# Editing a nanobody against a Desulfobacterales protein

The target is a putative pyridoxamine 5'-phosphate oxidase domain-containing protein from Desulfobacterales, possibly just one domain of it. The binder is a 113-residue nanobody.

Target sequence: MAVIPDIALDILAEPKSVKMVGTVNNEGVPNVVIISTISVLTPEKIAFADICLGKTKANLKQNGKLTITVIGSEKKAYQIKCKFIHFDKKTPIFGLWHEPIYQKTMMRLKAVAIANVIEVTEAGLDL

Starting nanobody: DVQLQASGGGSVQAGGSLRLSCVASQNISNFFWMGWYRQVPGSQRERVALIWTGGTDYAGSVEGRFTISRDNAKNSIYLQMNNLKPEDSAVYYCRANNFGSYWGQGTQVTVSS

Co-folded model of the target and the binder:
Amino acid sequence: MAVIPDIALDILAEPKSVKMVGTVNNEGVPNVVIISTISVLTPEKIAFADICLGKTKANLKQNGKLTITVIGSEKKAYQIKCKFIHFDKKTPIFGLWHEPIYQKTMMRLKAVAIANVIEVTEAGLDL
Amino acid sequence: DVQLQASGGGSVQAGGSLRLSCVASQNISNFFWMGWYRQVPGSQRERVALIWTGGTDYAGSVEGRFTISRDNAKNSIYLQMNNLKPEDSAVYYCRANNFGSYWGQGTQVTVSS
């Protein structure tokens, strides 16, 4: 497992950062979606809300593979390769997230997707 | 809005101890994790210690010498720094994270040989 470097943690915390999750099904078909709820639970674990996950949820259940791309305000970007663990519906993690997610989105939280960080690489246009 | 106030810095001789405090303006149970970072002029800020409900994490250079703790009743985290070395001299910042990230002002720690 890898630890998210502090510069990537800062970018993930920016209110206007763009956060995308890439997944793939068992047939090799990719899917990429914007997920603004991506957050760091620990330096080795990330999480995001399941409110309306469709193909992302289905792909994660098949093989657990995902990559997060985050793009910050200074055109710095990072790719965070992860391995999906599970959807958490139990308090306390679910309970901690339920109220903040509802305040932000006005939608009910179905679960919290939890993944281990495997590898972090800079993914900018710097040549 | 979230405010973090760090304090407890100062000057000590090598081998000495200091205890840093960081008080949050809101209930710290609302954060996923909190921690201490440090910065020497001209360098990037480095992670020192983190704390969350499930545990703690330390930089290798401070493990065994520094202890992070939290007190929910006082909306505070602490950094107990023992056996201080000159290379621990830095400005120390507290950080709290949930959907956003919040930083306190720094508190200076100076360790003389």
């Amino acid at each position: 497992m890898a630890v998210i470097p502090d510069i990537a943690l800062d970018i993930l915390a920016e209110p206007k950062s763009v956060k995308m999750v890439g997944t793939v099904n068992n047939e090799g078909v990719p899917n990429v979606v914007i997920i603004s709820t991506i957050s760091v639970l620990t330096p080795e674990k990330i999480a995001f809300a399941d409110i309306c996950l469709g193909k992302t949820k289905a792909n994660l259940k098949q093989n657990g593979k995902l990559t997060i791309t985050v793009i910050g305000s200074e055109k710095k970007a990072y790719q965070i390769k992860c391995k999906f663990i599970h959807f958490d519906k139990k308090t306390p993690i679910f309970g901690l997230w339920h109220e903040p997610i509802y305040q932000k989105t006005m939608m009910r939280l179905k679960a919290v997707a939890i993944a281990n960080v495997i590898e972090v690489t800079e993914a900018g246009l710097d040549l | 809005d979230v405010q973090l106030q760090a304090s407890g810095g100062g000057s000590v001789q090598a081998g000495g101890s200091l205890r840093l405090s960081c008080v949050a303006s809101q209930n710290i149970s609302n954060f996923f994790w909190m921690g201490w970072y440090r910065q020497v002029p001209g360098s990037q800020r480095e992670r020192v210690a983190l704390i969350w409900t499930g545990g703690t994490d330390y930089a290798g250079s401070v493990e065994g010498r520094f202890t992070i703790s939290r007190d929910n009743a006082k909306n505070s985290i602490y950094l107990q720094m023992n056996n201080l070395k000159p290379e621990d001299s830095a400005v120390y910042y507290c950080r709290a994270n949930n959907f956003g990230s919040y930083w306190g002002q720094g508190t200076q720690v100076t360790v003389s040989s």

Numbering runs sequentially along each chain, without an antibody scheme. Every structure and effect on binding here comes from computational prediction, not laboratory measurement.

The target site combines strand residues Ser39 to Thr42 with helical residues, including acidic Asp6 and Asp10 and hydrophobic Trp97, Pro100 and Ile101. The nanobody meets it with its three binding loops (CDR1, CDR2 and CDR3) and part of its framework. Each candidate is compared with the parent sequence, the best design so far.

## Candidate 1: p.Phe99Tyr and p.Ser101Lys

Is this variant predicted to gain or lose affinity?

Prediction: It loses affinity.

In CDR3, Phe99 lies against target Trp97, Pro100 and Ile101, while Ser101 grazes target Ala13. The variant cannot be placed reliably. A hydroxyl may suit that hydrophobic patch poorly, though the lysine could also be responsible. The starting design remains the parent.

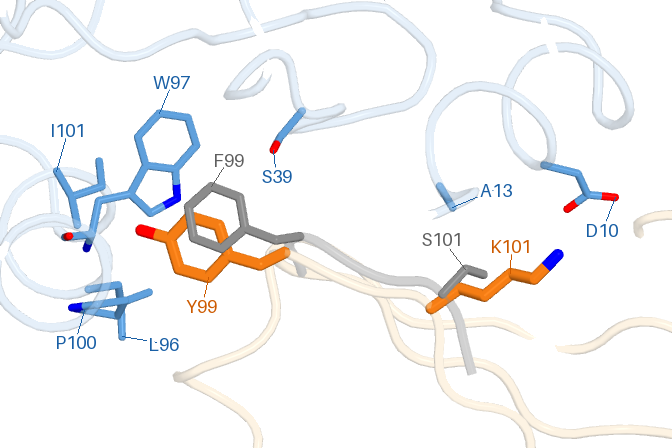
Substitutions p.Phe99Tyr and p.Ser101Lys, with old side chains gray, new ones orange and target residues, including Ala13 and Trp97, blue. Here and below, any dashes link polar atoms that lie close in one sampled model; some don't hold up in repeat predictions, and the text doesn't count them.

## Candidate 2: p.Trp52Phe and p.Thr53Ile

Would this pair make a stronger or weaker predicted binder?

Prediction: Stronger, it seems.

In CDR2, the smaller Phe52 keeps tryptophan's contacts with target Thr42 and Pro43 and adds Leu41. Ile53 reaches target Leu96, where threonine had no steady partner. The added hydrophobic contact may outweigh losses elsewhere, including binder Trp33's hydrogen bond to target Val40. Both substitutions carry forward.

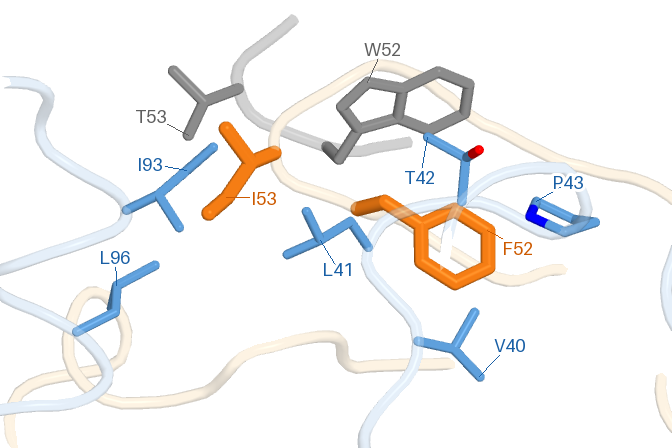
Substitutions p.Trp52Phe and p.Thr53Ile with target Leu41, Thr42, Pro43 and Leu96.

## Candidate 3: p.Gly54Ser and p.Phe99Gln

With these substitutions, would the modelled binder be poorer?

Prediction: Yes, a poorer one.

Gly54 in CDR2 only brushes target Leu41 and Thr42, while Phe99 covers the hydrophobic patch and now target Thr37. No dependable arrangement emerges, plausibly because a polar amide replaces the ring, though neither change is isolated. The parent stands.

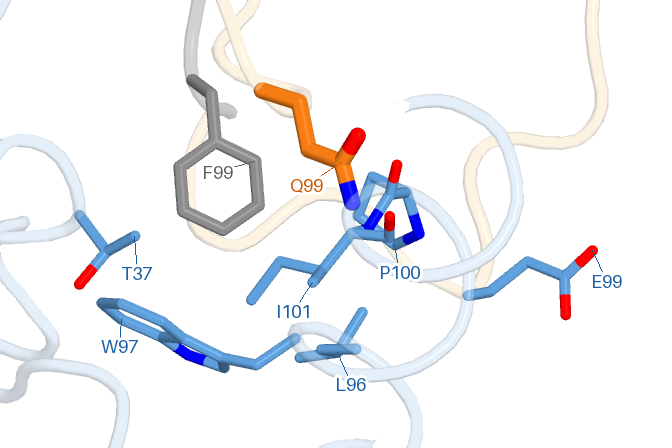
Substitution p.Phe99Gln, laid onto the parent's pose, with target Thr37, Trp97, Pro100 and Ile101.

## Candidate 4: p.Gly54Leu

Is predicted binding impaired by p.Gly54Leu?

Prediction: Not at all; it's enhanced.

Where glycine skimmed the strand, Leu54 rests against target Leu41 and Lys45 and forms a backbone-to-backbone hydrogen bond with Leu41. Binder Phe52 also gains target Val40. Leucine probably helps by burying nonpolar surface and steadying the loop. It joins the parent sequence.

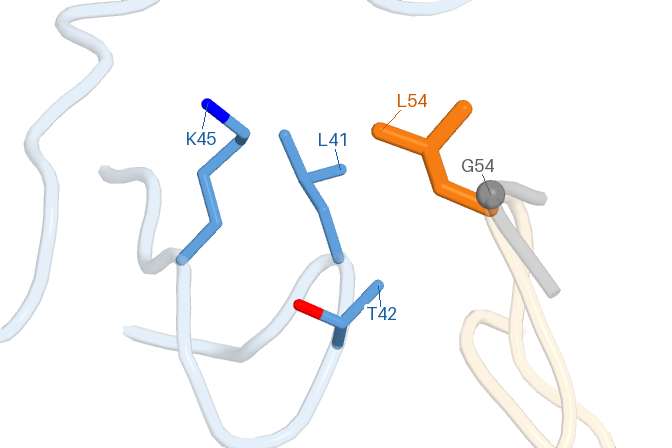
Substitution p.Gly54Leu with target Leu41, Thr42 and Lys45.

## Candidate 5: p.Asn97Lys and p.Gly100Glu

Should we expect these substitutions to boost binding?

Prediction: No, expect a large decline.

In CDR3, Lys97 keeps asparagine's contact with target Ala13. Glu100 replaces glycine's faint contacts with a salt bridge to target Lys104. However, binder Arg95 loses its salt bridge to target Asp10, and Leu54 its packing against target Leu41. The new ion pair apparently cannot compensate, and both substitutions are dropped.

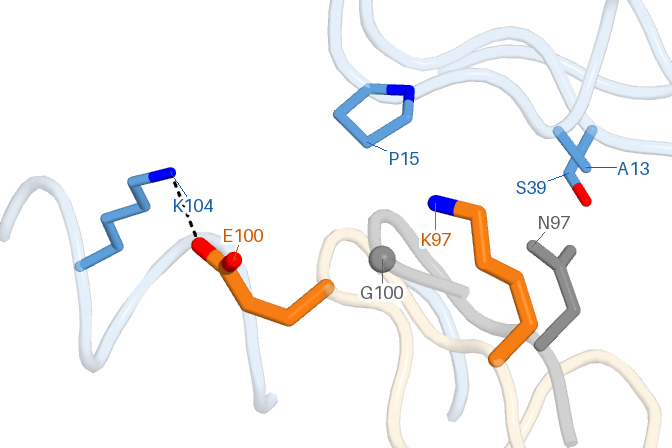
Substitutions p.Asn97Lys and p.Gly100Glu with target Ala13, Pro15 and Lys104.

## Candidate 6: p.Thr56Ile and p.Asn98Ser

Does this variant gain or lose computed affinity?

Prediction: It gains affinity.

Neither position 56 in CDR2 nor 98 in CDR3 holds a steady target contact, before or after, and binder Asn97 loses its contact with target Ala13. The contacts do not explain the gain. Both substitutions carry forward.

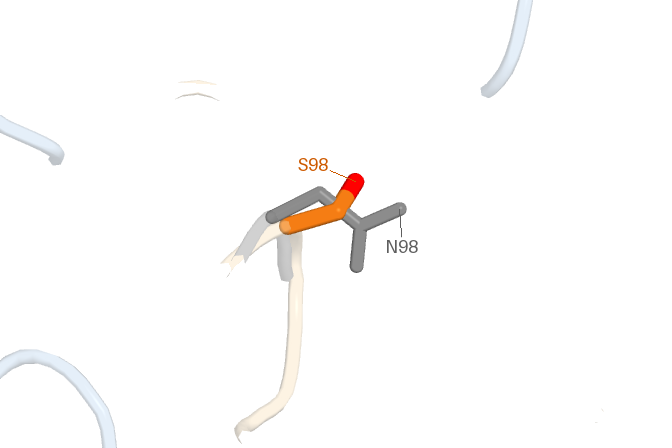
Substitution p.Asn98Ser, with no target residue close enough to draw.

## Candidate 7: p.Trp33Ile and p.Gly55Gln

Would this candidate be stronger or weaker in the model?

Prediction: Much weaker, it seems.

Trp33 in CDR1 leans on target Leu9, and Gly55 in CDR2 skims target Leu41 and Thr42. The variant finds no convincing placement. Losing the broad indole ring or the flexible glycine could account for that. Neither substitution is kept.

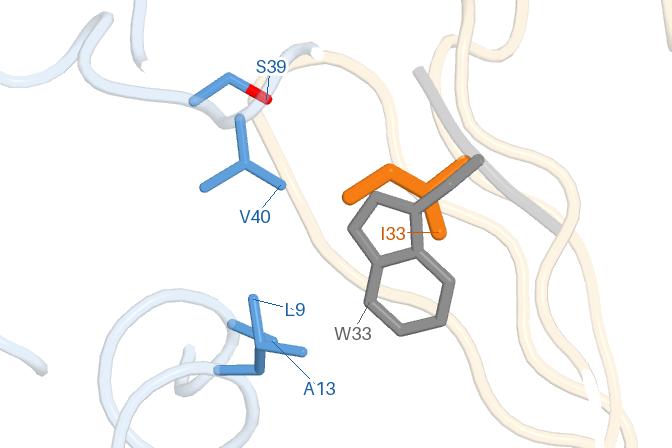
Substitution p.Trp33Ile with target Leu9, Ala13 and Val40.

## Candidate 8: p.Phe32Ile and p.Arg95Tyr

Suppose both were present: would predicted binding be poorer?

Prediction: Yes, far poorer.

Phe32 in CDR1 sits against target Ser39, Leu96 and Trp97, while Arg95 in CDR3 pairs with target Asp10. Without that ring and that charge, no reliable complex emerges, and either loss might be the cause. The parent stays.

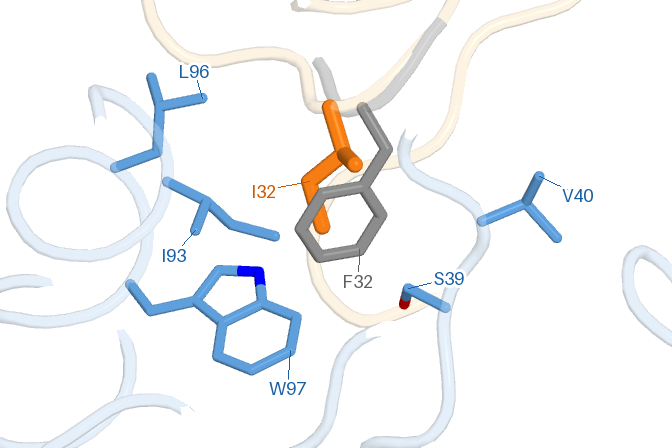
Substitution p.Phe32Ile with target Ser39, Leu96 and Trp97.

## Candidate 9: p.Phe32Leu and p.Phe99His

Is modelled binding impaired by this pair?

Prediction: Yes, severely.

Both phenylalanines contact target Trp97 in the parent. Leu32 instead meets target Ile93, and the more polar His99 has no steady partner. Binder Leu54 also loses its hydrogen bond to target Leu41, suggesting that the disturbance spreads to CDR2. The pair is discarded.

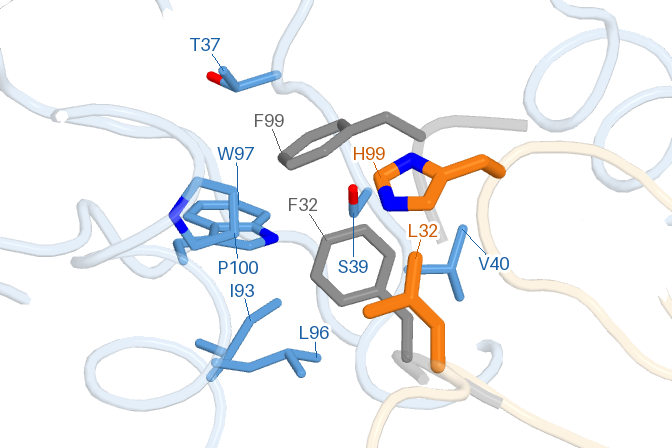
Substitutions p.Phe32Leu and p.Phe99His with target Ile93, Leu96 and Trp97.

## Candidate 10: p.Phe32Gly and p.Gly55Phe

Should we expect a boost from these changes?

Prediction: No, expect a steep decline.

Gly32 removes the ring lying against target Leu96 and Trp97, while Phe55 adds bulk where glycine grazed the strand. The variant's placement is uncertain, perhaps reflecting a gap at one position or crowding at the other. The parent is unchanged.

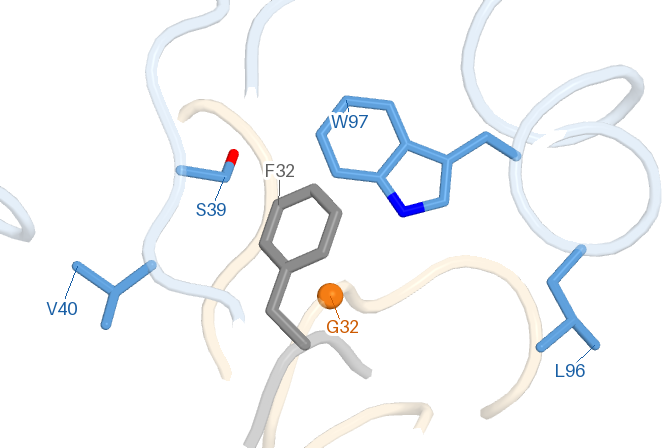
Substitution p.Phe32Gly with target Ser39, Leu96 and Trp97.

## Candidate 11: p.Phe52Leu and p.Phe99Gln

Is affinity predicted to rise or fall here?

Prediction: It falls sharply.

Phe52 spans target Leu9 and Val40 through Pro43, and Phe99 covers the patch around target Trp97. Removing both rings probably undermines separate parts of the interface, and no trustworthy arrangement remains. Neither change is retained.

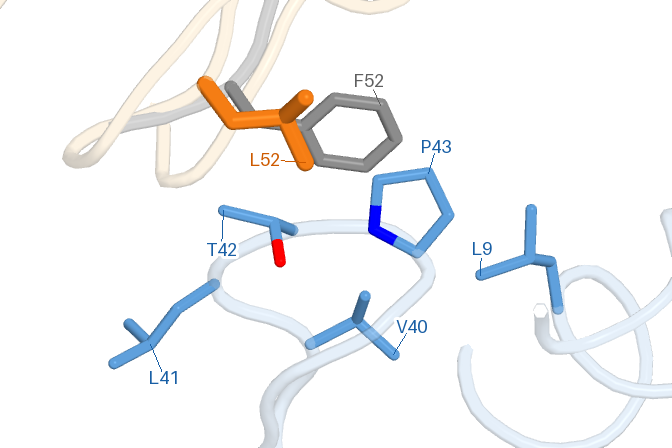
Substitution p.Phe52Leu with target Leu9 and Val40 through Pro43.

## Candidate 12: p.Phe32Thr and p.Phe99Gln

Would the computed interaction be stronger or weaker?

Prediction: Far weaker, it seems.

Thr32 only brushes target Ser39 and Val40, and Gln99 scarcely reaches target Lys104. Neither preserves the phenylalanines' contact with target Trp97. Binder Ile53 and Asp57 gain contacts, but these apparently cannot replace the aromatic packing. The parent stands.

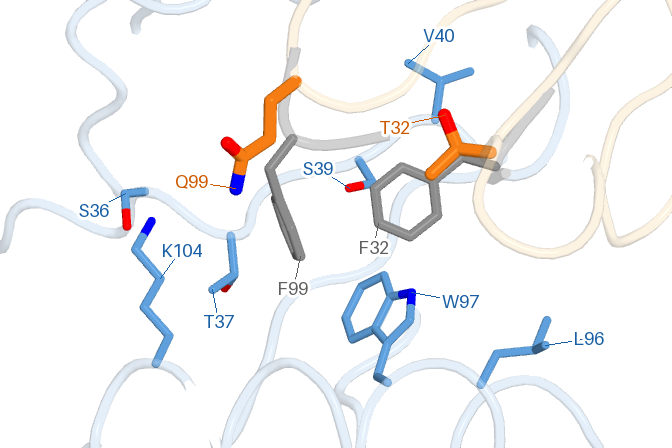
Substitutions p.Phe32Thr and p.Phe99Gln with target Ser39, Trp97 and Lys104.

## Candidate 13: p.Phe31Ser and p.Leu54Tyr

With this pair present, would we expect a poorer binder?

Prediction: Yes, a much poorer one.

Ser31 in CDR1 gives up a glancing contact with target Leu96. Tyr54 touches target Leu41 and Thr42 but lacks leucine's backbone hydrogen bond and Lys45 contact. Binder Phe32, Ile53 and Phe99 also lose packing. Tyrosine may be too bulky, although Ser31 could contribute. Both are dropped.

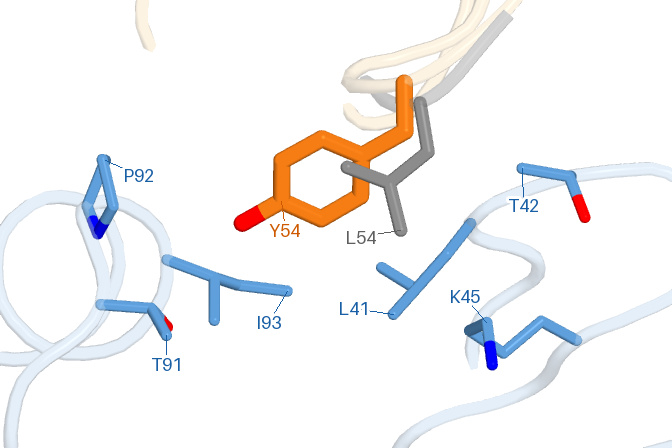
Substitution p.Leu54Tyr with target Leu41, Thr42 and Lys45.

## Candidate 14: p.Met34Ala and p.Asn97His

Do these substitutions impair predicted binding?

Prediction: Not at all; they enhance it.

His97 keeps the hydrogen bond that Asn97 now makes to target Ser39 and adds packing against target Ala13, a combination that may suit a polar ring. Binder Trp33 also gains Ala13, and Ile53 reaches target Trp97. Position 34 in CDR1 has no steady target contact either way but could act indirectly. Both substitutions carry forward.

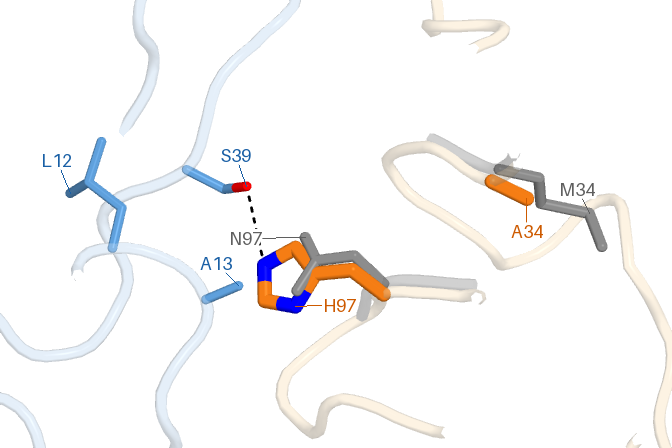
Substitutions p.Met34Ala and p.Asn97His with target Leu12, Ala13 and Ser39.

## Candidate 15: p.Leu54Gly

Should we expect restoring glycine to boost binding?

Prediction: No, expect a decline.

Gly54 keeps the backbone hydrogen bond to target Leu41 but loses leucine's packing against Leu41 and Lys45. Neighbouring Ile53 loses its own backbone bond to Leu41 and its contact with target Trp97. This suggests the leucine side chain helps seat the loop. Leu54 stays.

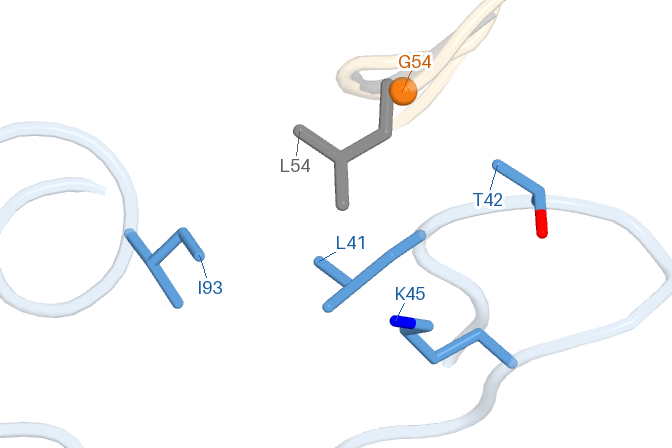
Substitution p.Leu54Gly with target Leu41, Thr42 and Lys45.

## Candidate 16: p.Ser29Asn and p.Asn30Ser

Does this swap gain or lose modelled affinity?

Prediction: Neither; it is about the same.

Both CDR1 positions only graze target Leu96, before and after. Exchanging small polar residues at the rim seems to matter little, and the parent is retained.

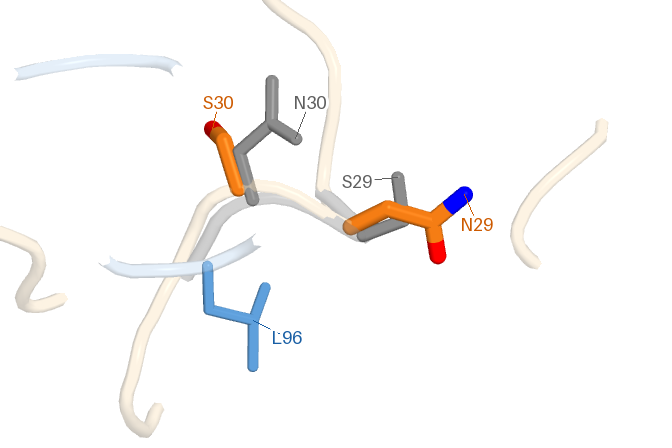
Substitutions p.Ser29Asn and p.Asn30Ser with target Leu96.

## Candidate 17: p.Phe32Trp and p.Phe99Ala

Would this be a stronger or weaker predicted binder?

Prediction: Much weaker, it seems.

Of the phenylalanines against target Trp97, one grows and the other shrinks to a methyl side chain. The variant cannot be positioned with confidence. Tryptophan may fit poorly, or may simply fail to offset the missing ring. Neither is kept.

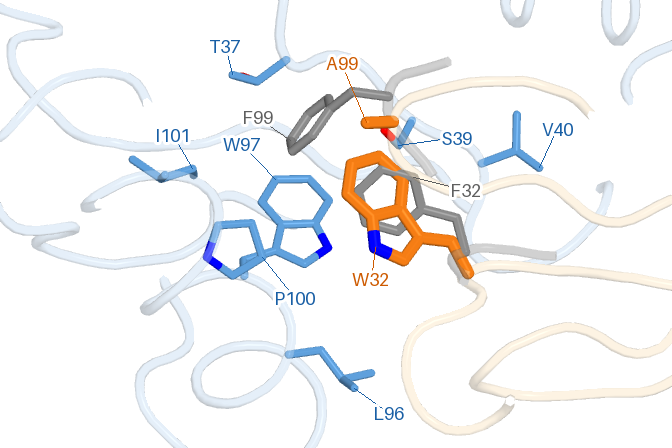
Substitutions p.Phe32Trp and p.Phe99Ala with target Leu96, Trp97 and Pro100.

## The resulting design

Candidate 14 is the overall best, predicted to bind far better than the start and with a confidently modelled interface. It carries p.Met34Ala, p.Trp52Phe, p.Thr53Ile, p.Gly54Leu, p.Thr56Ile, p.Asn97His and p.Asn98Ser.

Final nanobody: DVQLQASGGGSVQAGGSLRLSCVASQNISNFFWAGWYRQVPGSQRERVALIFILGIDYAGSVEGRFTISRDNAKNSIYLQMNNLKPEDSAVYYCRAHSFGSYWGQGTQVTVSS

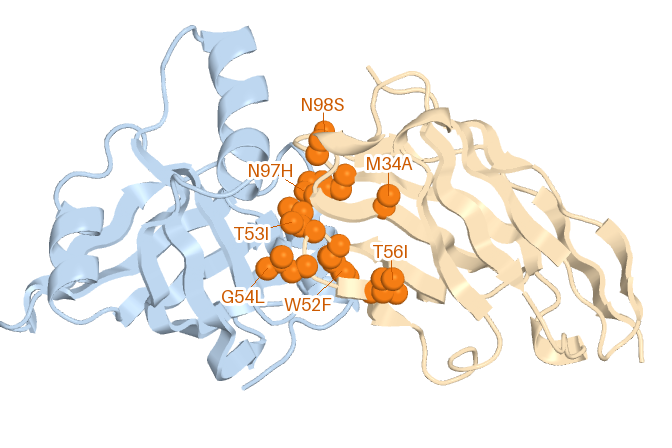
The final complex, with the target pale blue, the binder pale orange and side chains that differ from the start as orange spheres.

## What this target wants

The predictions favor binder Phe32 and Phe99 against the hydrophobic patch around target Trp97. Every candidate replacing either fares worse, although neither is ever changed alone.

Along the target strand, they favor a hydrophobic CDR2: Phe52 for broad coverage, with Ile53 and Leu54 adding aliphatic packing and backbone hydrogen bonds to target Leu41. Leu54 has the cleanest support, from single substitutions in both directions.

The favored design also places Trp33 against target Leu9 and Ala13, and His97 against Ala13 and Ser39. Framework Arg47 and CDR3 Arg95 supply positive charge for target Asp6 and Asp10, respectively.

The predictions argue against small or polar replacements for the interface aromatics, glycine or possibly a bulky ring at position 54, and new charges that come at the expense of existing contacts.